# Fitting a nanobody to a Kribbella SRPBCC protein

The site on this target, an SRPBCC domain-containing protein from Kribbella, mixes greasy side chains with acidic ones and stretches of polar backbone. A binder has to cover the hydrophobic surface while finding partners for the polar groups it cuts off from water. All structures and binding effects described here are computed predictions rather than measurements.

Target sequence: MFTLTQVIEAPPSEVARAFTEPEAFAAWFVAEGFGTPSDRVSVDARPGGLISAVFVGPDGAEVPFSVRFGEIDLPRSVVLHVDDPEVVTVRLDEVDGRTHLEYESTGAPADHESTLRAGVAAMLRRMAAYFAYPG

Starting nanobody: EVQLVESGGRLVRTGGSLRLSCAASGLTYSNYIMSWFRQAPGKEREVVADIYWSSGTTWHADFVKGRFTISRDNAKNTVYLQMNSLKPEDTAVYYCARRYILSPGYLGHWGQGTQVTVSS

Predicted starting complex, target first:
Amino acid sequence: MFTLTQVIEAPPSEVARAFTEPEAFAAWFVAEGFGTPSDRVSVDARPGGLISAVFVGPDGAEVPFSVRFGEIDLPRSVVLHVDDPEVVTVRLDEVDGRTHLEYESTGAPADHESTLRAGVAAMLRRMAAYFAYPG
Amino acid sequence: EVQLVESGGRLVRTGGSLRLSCAASGLTYSNYIMSWFRQAPGKEREVVADIYWSSGTTWHADFVKGRFTISRDNAKNTVYLQMNSLKPEDTAVYYCARRYILSPGYLGHWGQGTQVTVSS
Repeated sequence: MFTLTQVIEAPPSEVARAFTEPEAFAAWFVAEGFGTPSDRVSVDARPGGLISAVFVGPDGAEVPFSVRFGEIDLPRSVVLHVDDPEVVTVRLDEVDGRTHLEYESTGAPADHESTLRAGVAAMLRRMAAYFAYPG
Repeated sequence: EVQLVESGGRLVRTGGSLRLSCAASGLTYSNYIMSWFRQAPGKEREVVADIYWSSGTTWHADFVKGRFTISRDNAKNTVYLQMNSLKPEDTAVYYCARRYILSPGYLGHWGQGTQVTVSS
């Protein structure tokens, strides 16, 4: 089990798009050394619905995957089933017009947890960067 | 404990066919990725195919597309690689591995491998 926090310079209503919109999802949900093409992301934003996407590696290898929604209470919170038995709970709290995001992961194997935590920390920094700079 | 056991590798003639199996134990969940990798003598390991277990969505490398097919049997908790139109270049040790979605380059669980040899 681990918990990470990230401050994002946007209100929770904007940050919630990271979980429901293909382009916003692709901007942050990126595995180390891979890309996430936004035009190959689909989102069914309802409990039990899937986010389907593909990671593309530097050698062109593709890793198709899905993330399944649990409970959805956006913009306050969302539950994601990423990689069984891992369950992720994301909470978005508004403080002074900003979002204080909490990413709680349970169920990851102990021998993988530190690698996973480091990767997620990098993803949350990408999410913060995406919302900090209006296009 | 996750254990992966490959089987089915043997000597075959060019143009022949072979099916590899990867029996998984300790994986009681449906939301994970299984992959076939291969490594020829003196070469780097390369990804052959991926399957996302729950949906059955697959990917195949260009050098095997149209010839190899990854598949699964949920009831047997087994992943297969059907290899057709085999070439000498396909000679390698073949491995199956469980990949993690958020760490797809990390191969924390993988088998001992099975040798495939394709003769002229």

Residues are numbered sequentially along each chain, not by an antibody scheme. Each candidate mutates the working design, meaning the best binder so far, and is compared with it.

## 1. Tyr29→Leu

The prediction for Tyr29→Leu is much worse binding. In CDR1, the tyrosine rests against target Asp84 and Pro85. With leucine, no reliable binding arrangement emerges, so there are no new contacts to explain the drop. The starting design stays.

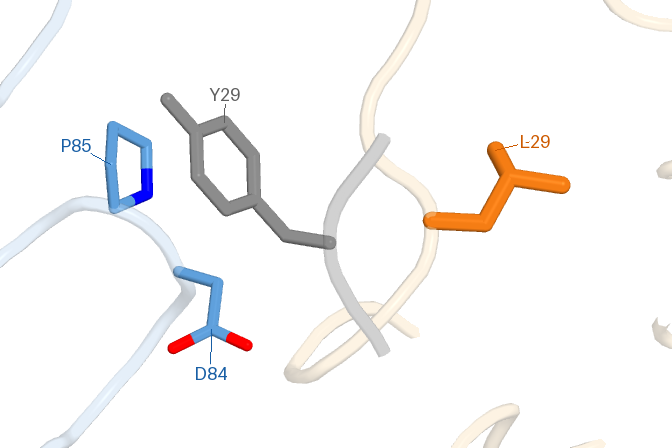
Tyr29→Leu laid onto the earlier pose, with the old side chain in gray, the new one in orange, and target Asp84 and Pro85 in blue. The close-ups each come from a single predicted structure, whose polar contacts are dashed; the text counts only contacts that most of the models share.

## 2. Ile33→Thr

When Ile33→Thr is applied, binding is expected to strengthen. This CDR1 residue still touches target Val63 and adds a hydrogen bond to the backbone of Pro64. Threonine is branched like isoleucine but carries a hydroxyl, which plausibly suits a strand offering both carbon and polar backbone. Binder Arg99 also reaches Val63. Thr33 joins the working design.

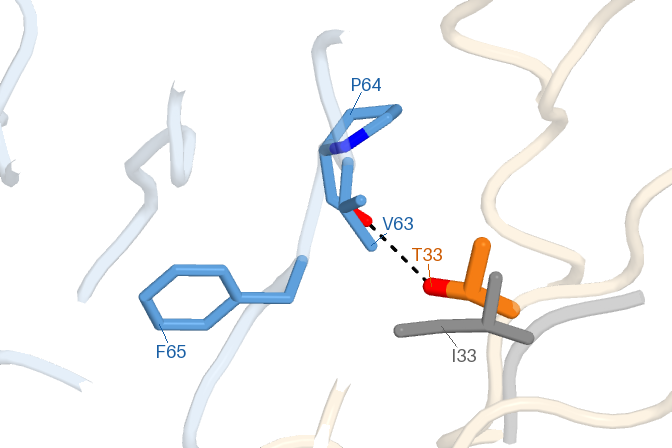
Ile33→Thr beside target Val63, Pro64 and Phe65.

## 3. Asp50→Lys

Assuming the binder acquires Asp50→Lys, the modelled complex is far less stable. The CDR2 aspartate only grazes target Glu62, Val63 and Pro64. Lysine forms a salt bridge with target Asp59, but the binder shifts and its Thr33 loses hold of Val63 and Pro64. The new charge pair apparently cannot repay that disruption, and Asp50 stays.

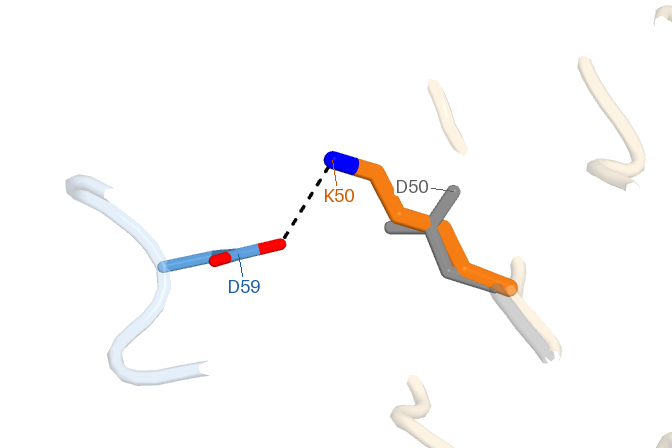
Asp50→Lys near target Asp59, with the old binder laid onto the new pose.

## 4. Tyr106→His

With Tyr106→His, the binder is predicted to rank below the working design. Either ring at this CDR3 position lies against target His112, but binder Ile101 loses contact with target Phe29 and Val82. The cost may therefore be indirect, through looser packing elsewhere in the loop. The mutation is dropped.

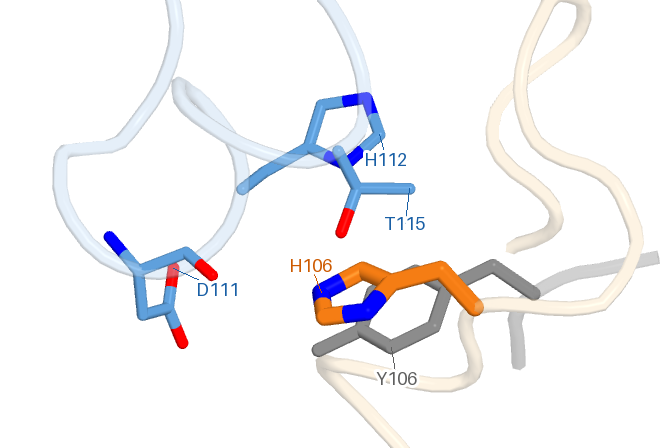
Tyr106→His beside target Asp111, His112 and Thr115.

## 5. Thr33→Ser and Arg99→Ser

Relative to the working design, Thr33→Ser with Arg99→Ser is predicted to bind far worse. Both original residues touch target Val63. Ser33 makes no steady contact, giving up the Pro64 backbone bond, while Ser99 in CDR3 merely brushes target Asp83. Binder Tyr52 also leaves target Phe65 and Ser66. The shorter side chains may undermine the grip on this strand, though neither can be blamed alone. Both are discarded.

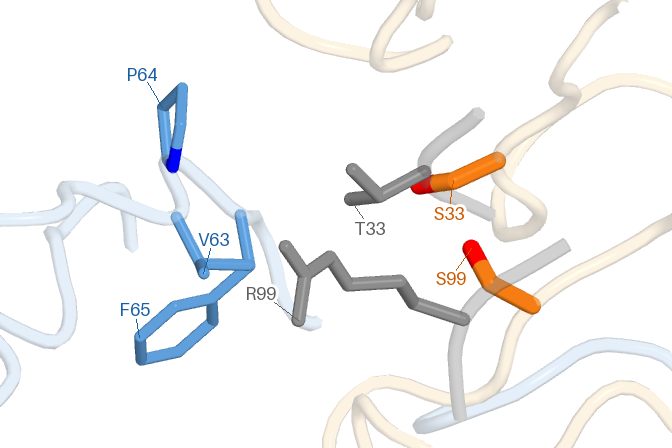
Thr33→Ser and Arg99→Ser with target Val63, Pro64 and Phe65.

## 6. Tyr106→Lys

Predicted binding with Tyr106→Lys holds about level. Lysine trades contact with target His112 for a salt bridge to Glu32 and packing against Thr115, while binder Leu107 settles onto the helix bearing His112. Binder Arg99 and Ile101 lose some hydrophobic contact, so gains and losses may cancel. The working design is unchanged.

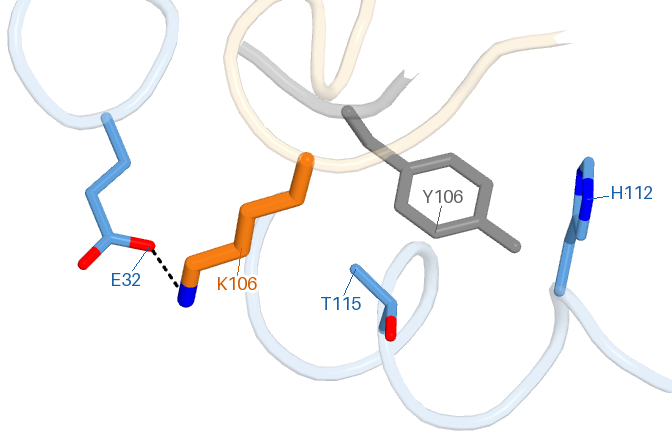
Tyr106→Lys with target Glu32, His112 and Thr115.

## 7. Pro104→Phe

For Pro104→Phe, the computed verdict is far worse. The CDR3 proline nestles against target Ala31, Phe34 and Phe55. Phenylalanine keeps Ala31 but otherwise lies against target Leu116, Gly119 and Met123, and binder Thr33 loses its strand contacts. A large ring replacing a compact, rigid residue probably reseats the loop at the expense of the wider fit. Proline stays.

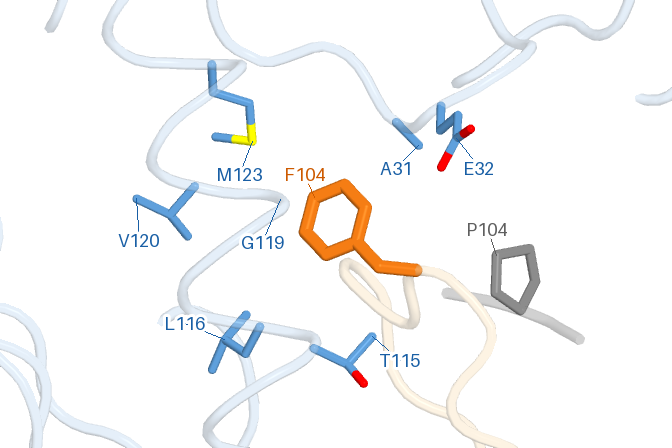
Pro104→Phe near target Ala31, Leu116, Gly119 and Met123, with the old binder laid onto the new pose.

## 8. Ser30→Arg and Tyr106→Lys

When Ser30→Arg and Tyr106→Lys are applied together, predicted binding strengthens. Lys106 again leaves target His112 for Glu32 and Thr115, and binder Leu107 meets the helix. In CDR1, Arg30 only skims target Asp84, losing serine's backbone hydrogen bond. Since Lys106 alone is neutral, the gain seems to need Arg30, by itself or in combination, although its contacts do not show why. Both are carried forward.

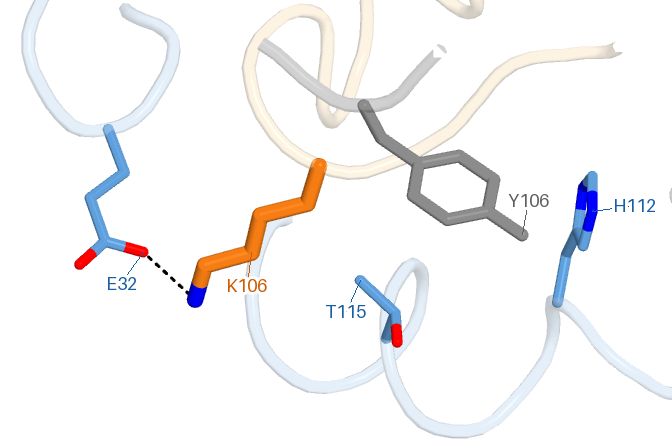
The Tyr106→Lys mutation beside target Glu32, His112 and Thr115.

## 9. Asp50→His and Thr57→Phe

If the binder acquires Asp50→His and Thr57→Phe, the complex is expected to be less stable. Both CDR2 positions start near target Pro64. Afterward the binder sits differently, with Phe57 against target Gly60 and Ala61, and His50 just reaching target Asp59. Added bulk may displace CDR2, but the mutations' effects cannot be separated. Neither is kept.

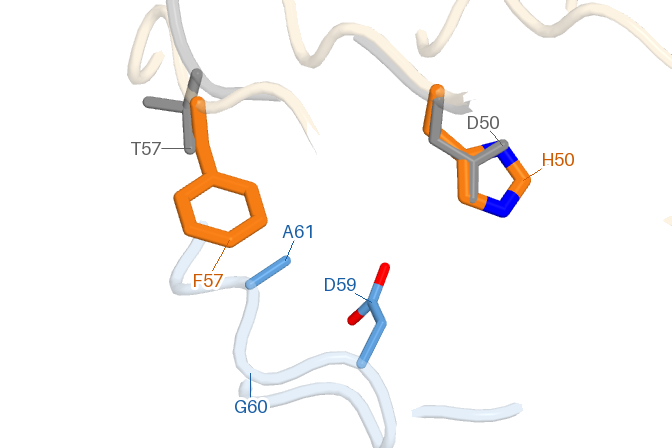
Asp50→His and Thr57→Phe near target Asp59, Gly60 and Ala61, with the old binder laid onto the new pose.

## 10. Leu107→Tyr

With Leu107→Tyr, the modelled binder ranks below the working design. This CDR3 leucine lies along target His112, Thr115 and Leu116, whereas tyrosine finds no lasting contact. The binder shifts, and its Asn31 loses contacts with target Asp84. The longer, more polar side chain seems a poor fit against the helix, and leucine remains.

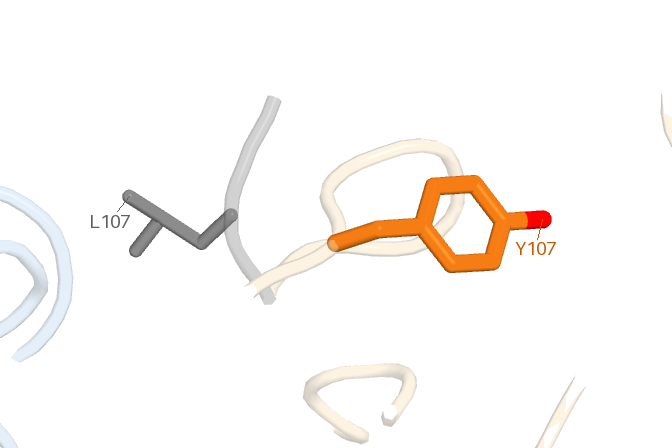
Leu107→Tyr, with the old binder laid onto the new pose.

## 11. Tyr100→Phe

Compared with the working design, Tyr100→Phe is expected to bind worse. Without its hydroxyl, the CDR3 ring still meets target His112 and adds Pro109. However, binder Lys106 loses its salt bridge and Leu107 loses target His112 and Thr115, which may account for the decline. Tyrosine is retained.

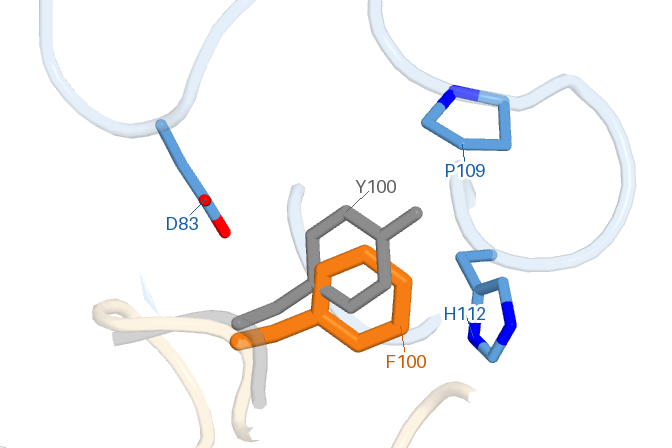
Tyr100→Phe with target Asp83, Pro109 and His112.

## 12. Tyr29→His and Arg30→Asn

Computed binding with Tyr29→His and Arg30→Asn worsens. Tyr29 leans on target Asp84 and Arg30 grazes it, but neither replacement touches the target steadily. Binder Asn31 loses Asp84 contacts too, suggesting that CDR1 loosens from this acidic loop. Either mutation could be responsible, and both are dropped.

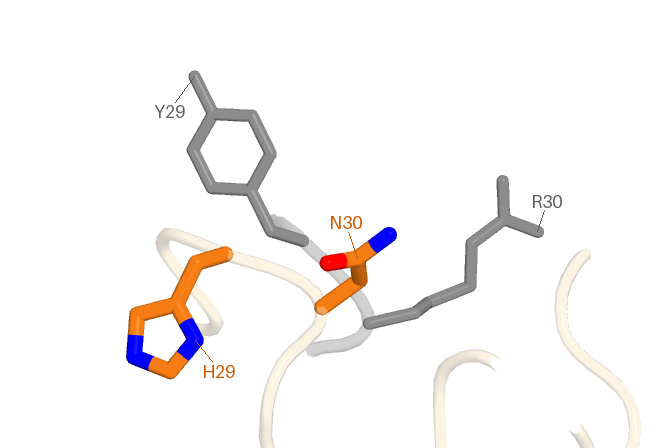
Tyr29→His and Arg30→Asn, with the old binder laid onto the new pose.

## 13. Ser103→Thr

The prediction for Ser103→Thr is weaker binding. The CDR3 serine hardly reaches target Thr115, while threonine presses against Thr115 and His112 and hydrogen-bonds to the latter. Yet the binder's Lys106 salt bridge and part of Leu107's helix packing disappear, as with Tyr100→Phe. The local gain appears to cost the neighbors more, so serine stays.

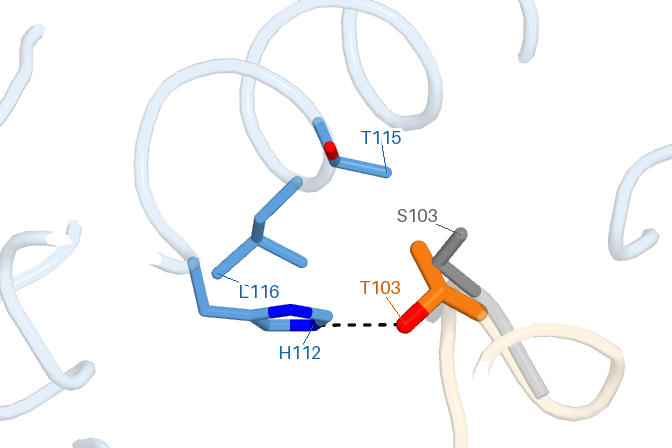
Ser103→Thr beside target His112, Thr115 and Leu116.

## 14. Tyr52→Asp

When Tyr52→Asp is applied, the modelled interaction strengthens. In CDR2, aspartate preserves tyrosine's contacts with target Pro64, Phe65 and Ser66, including the bond to Ser66's backbone, and adds a hydrogen bond to that serine's side chain. A short acceptor plausibly suits the hydroxyl there. CDR1 also adjusts: the backbones of Thr28 and Tyr29 bond to target Asp84 as Asn31 gives up some contact with it. Asp52 enters the working design.

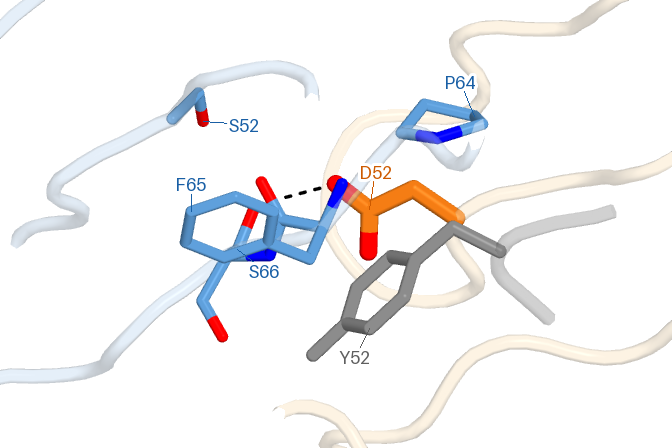
Binder Tyr52→Asp with the target's Ser52, Pro64, Phe65 and Ser66.

## 15. Leu102→Gly

Assuming the binder acquires Leu102→Gly, the complex is predicted to be about as stable as before. This CDR3 leucine sits among target Phe29, Val82, Leu116 and Met123. Glycine gives up that packing and makes a backbone hydrogen bond to target Asp83, while binder Arg98 loses its salt bridge there. New packing by binder Tyr100 and Ile101 may compensate, but the contacts do not fully explain the tolerance. Leucine stays.

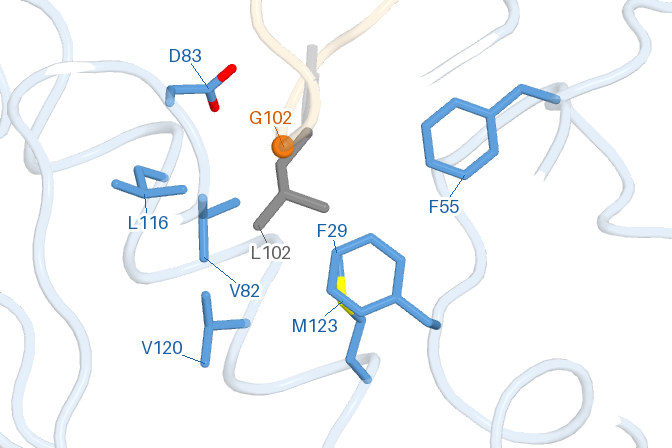
Leu102→Gly among target Phe29, Val82, Asp83, Leu116 and Met123.

## 16. Tyr29→Val

With Tyr29→Val, the binder is expected to rank alongside the working design. Valine loses target His81 but keeps both the packing and the backbone hydrogen bond with Asp84, to which binder Arg30's backbone now also bonds. The ring seems dispensable here. Leucine's much poorer result comes from the starting design, so either shape or context could explain the difference. Tyr29 remains.

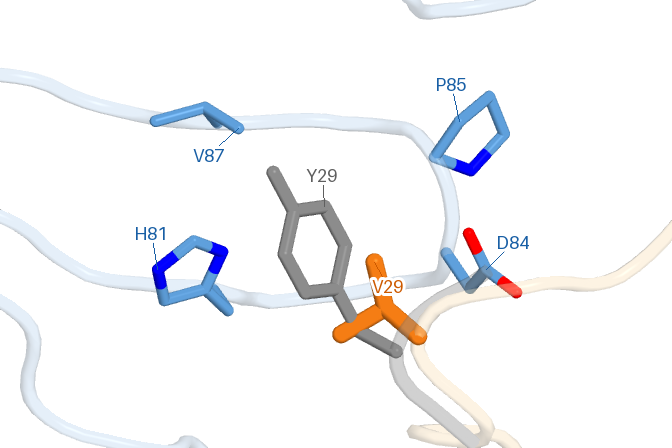
Tyr29→Val with target His81, Asp84, Pro85 and Val87.

## 17. Thr28→Asn and Tyr100→Phe

Relative to the working design, Thr28→Asn with Tyr100→Phe is predicted to bind about the same. Position 28 in CDR1 loses its backbone bond to target Asp84, but binder Arg30 gains one. Phe100 touches target Pro109 and His112 just as tyrosine does. Its earlier penalty may depend on context or be offset by Asn28. Neither mutation is adopted.

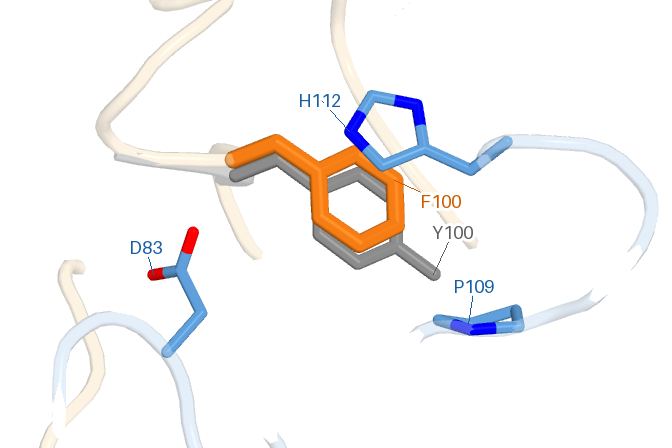
The Tyr100→Phe mutation beside target Asp83, Pro109 and His112.

## 18. Thr33→Arg and Arg99→His

Predicted binding with Thr33→Arg and Arg99→His worsens sharply. Arg33 touches target Val63 but lacks threonine's bond to the Pro64 backbone, and His99 leaves Val63 for a glancing contact with target Asp83. Losing that bond may matter, as in the serine pair, though again the effects are entangled. Both mutations are discarded.

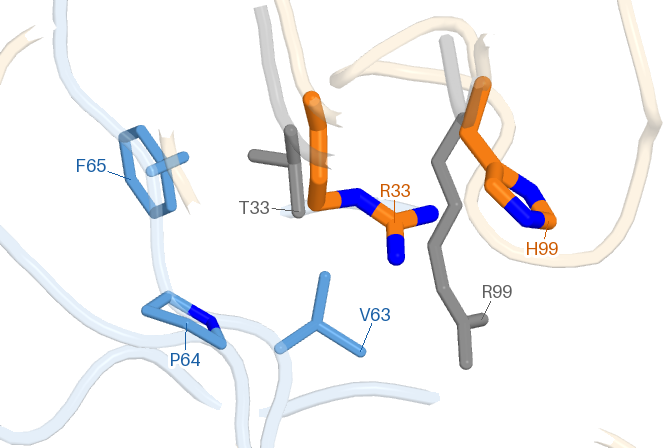
Thr33→Arg and Arg99→His with target Val63, Pro64 and Phe65.

## The final design

The best design is candidate 14, which carries Ser30→Arg, Ile33→Thr, Tyr52→Asp and Tyr106→Lys. It is predicted to bind far better than the start, and its interface is modelled with confidence.

Final sequence: EVQLVESGGRLVRTGGSLRLSCAASGLTYRNYTMSWFRQAPGKEREVVADIDWSSGTTWHADFVKGRFTISRDNAKNTVYLQMNSLKPEDTAVYYCARRYILSPGKLGHWGQGTQVTVSS

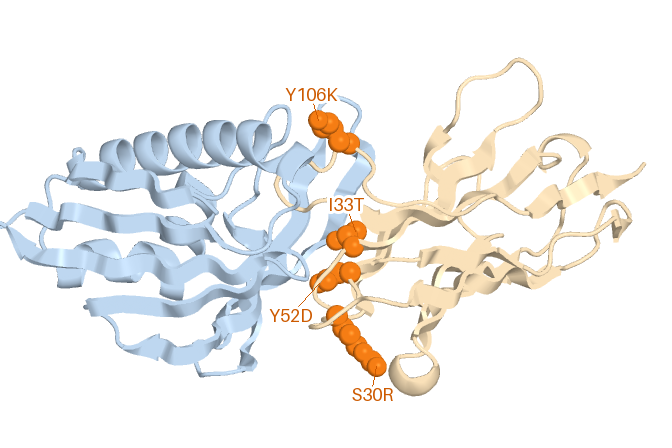
The final complex, with the target in pale blue, the binder in pale orange, and side chains that differ from the start as orange spheres.

## What this target wants

Along the target strand from Val63 to Ser66, the predictions favor compact hydrogen-bonding side chains: threonine at binder position 33 and aspartate at 52, with Arg99 resting on Val63. Around target Asp83 and Asp84, the interface draws on binder Arg98, Asn31 and the CDR1 backbone. Position 29 accepts tyrosine or valine in the final setting, although leucine fares badly in the starting one.

In CDR3, Ile101, Leu102 and Pro104 cover the hydrophobic patch, while Tyr100 meets target Pro109 and His112. Compact proline is favored over phenylalanine at 104, whereas Leu102's side chain is dispensable despite its packing. The predictions also favor serine at 103, leucine at 107, and Arg30 together with Lys106, even though none is a steady contact in the final complex.

They disfavor lysine at 50, histidine at 106, the bulkier pairing of His50 and Phe57, and the joint replacements tried for Thr33 and Arg99. Above all, they caution against gaining a salt bridge or a patch of packing at the cost of the binder's hold on the strand around target Pro64.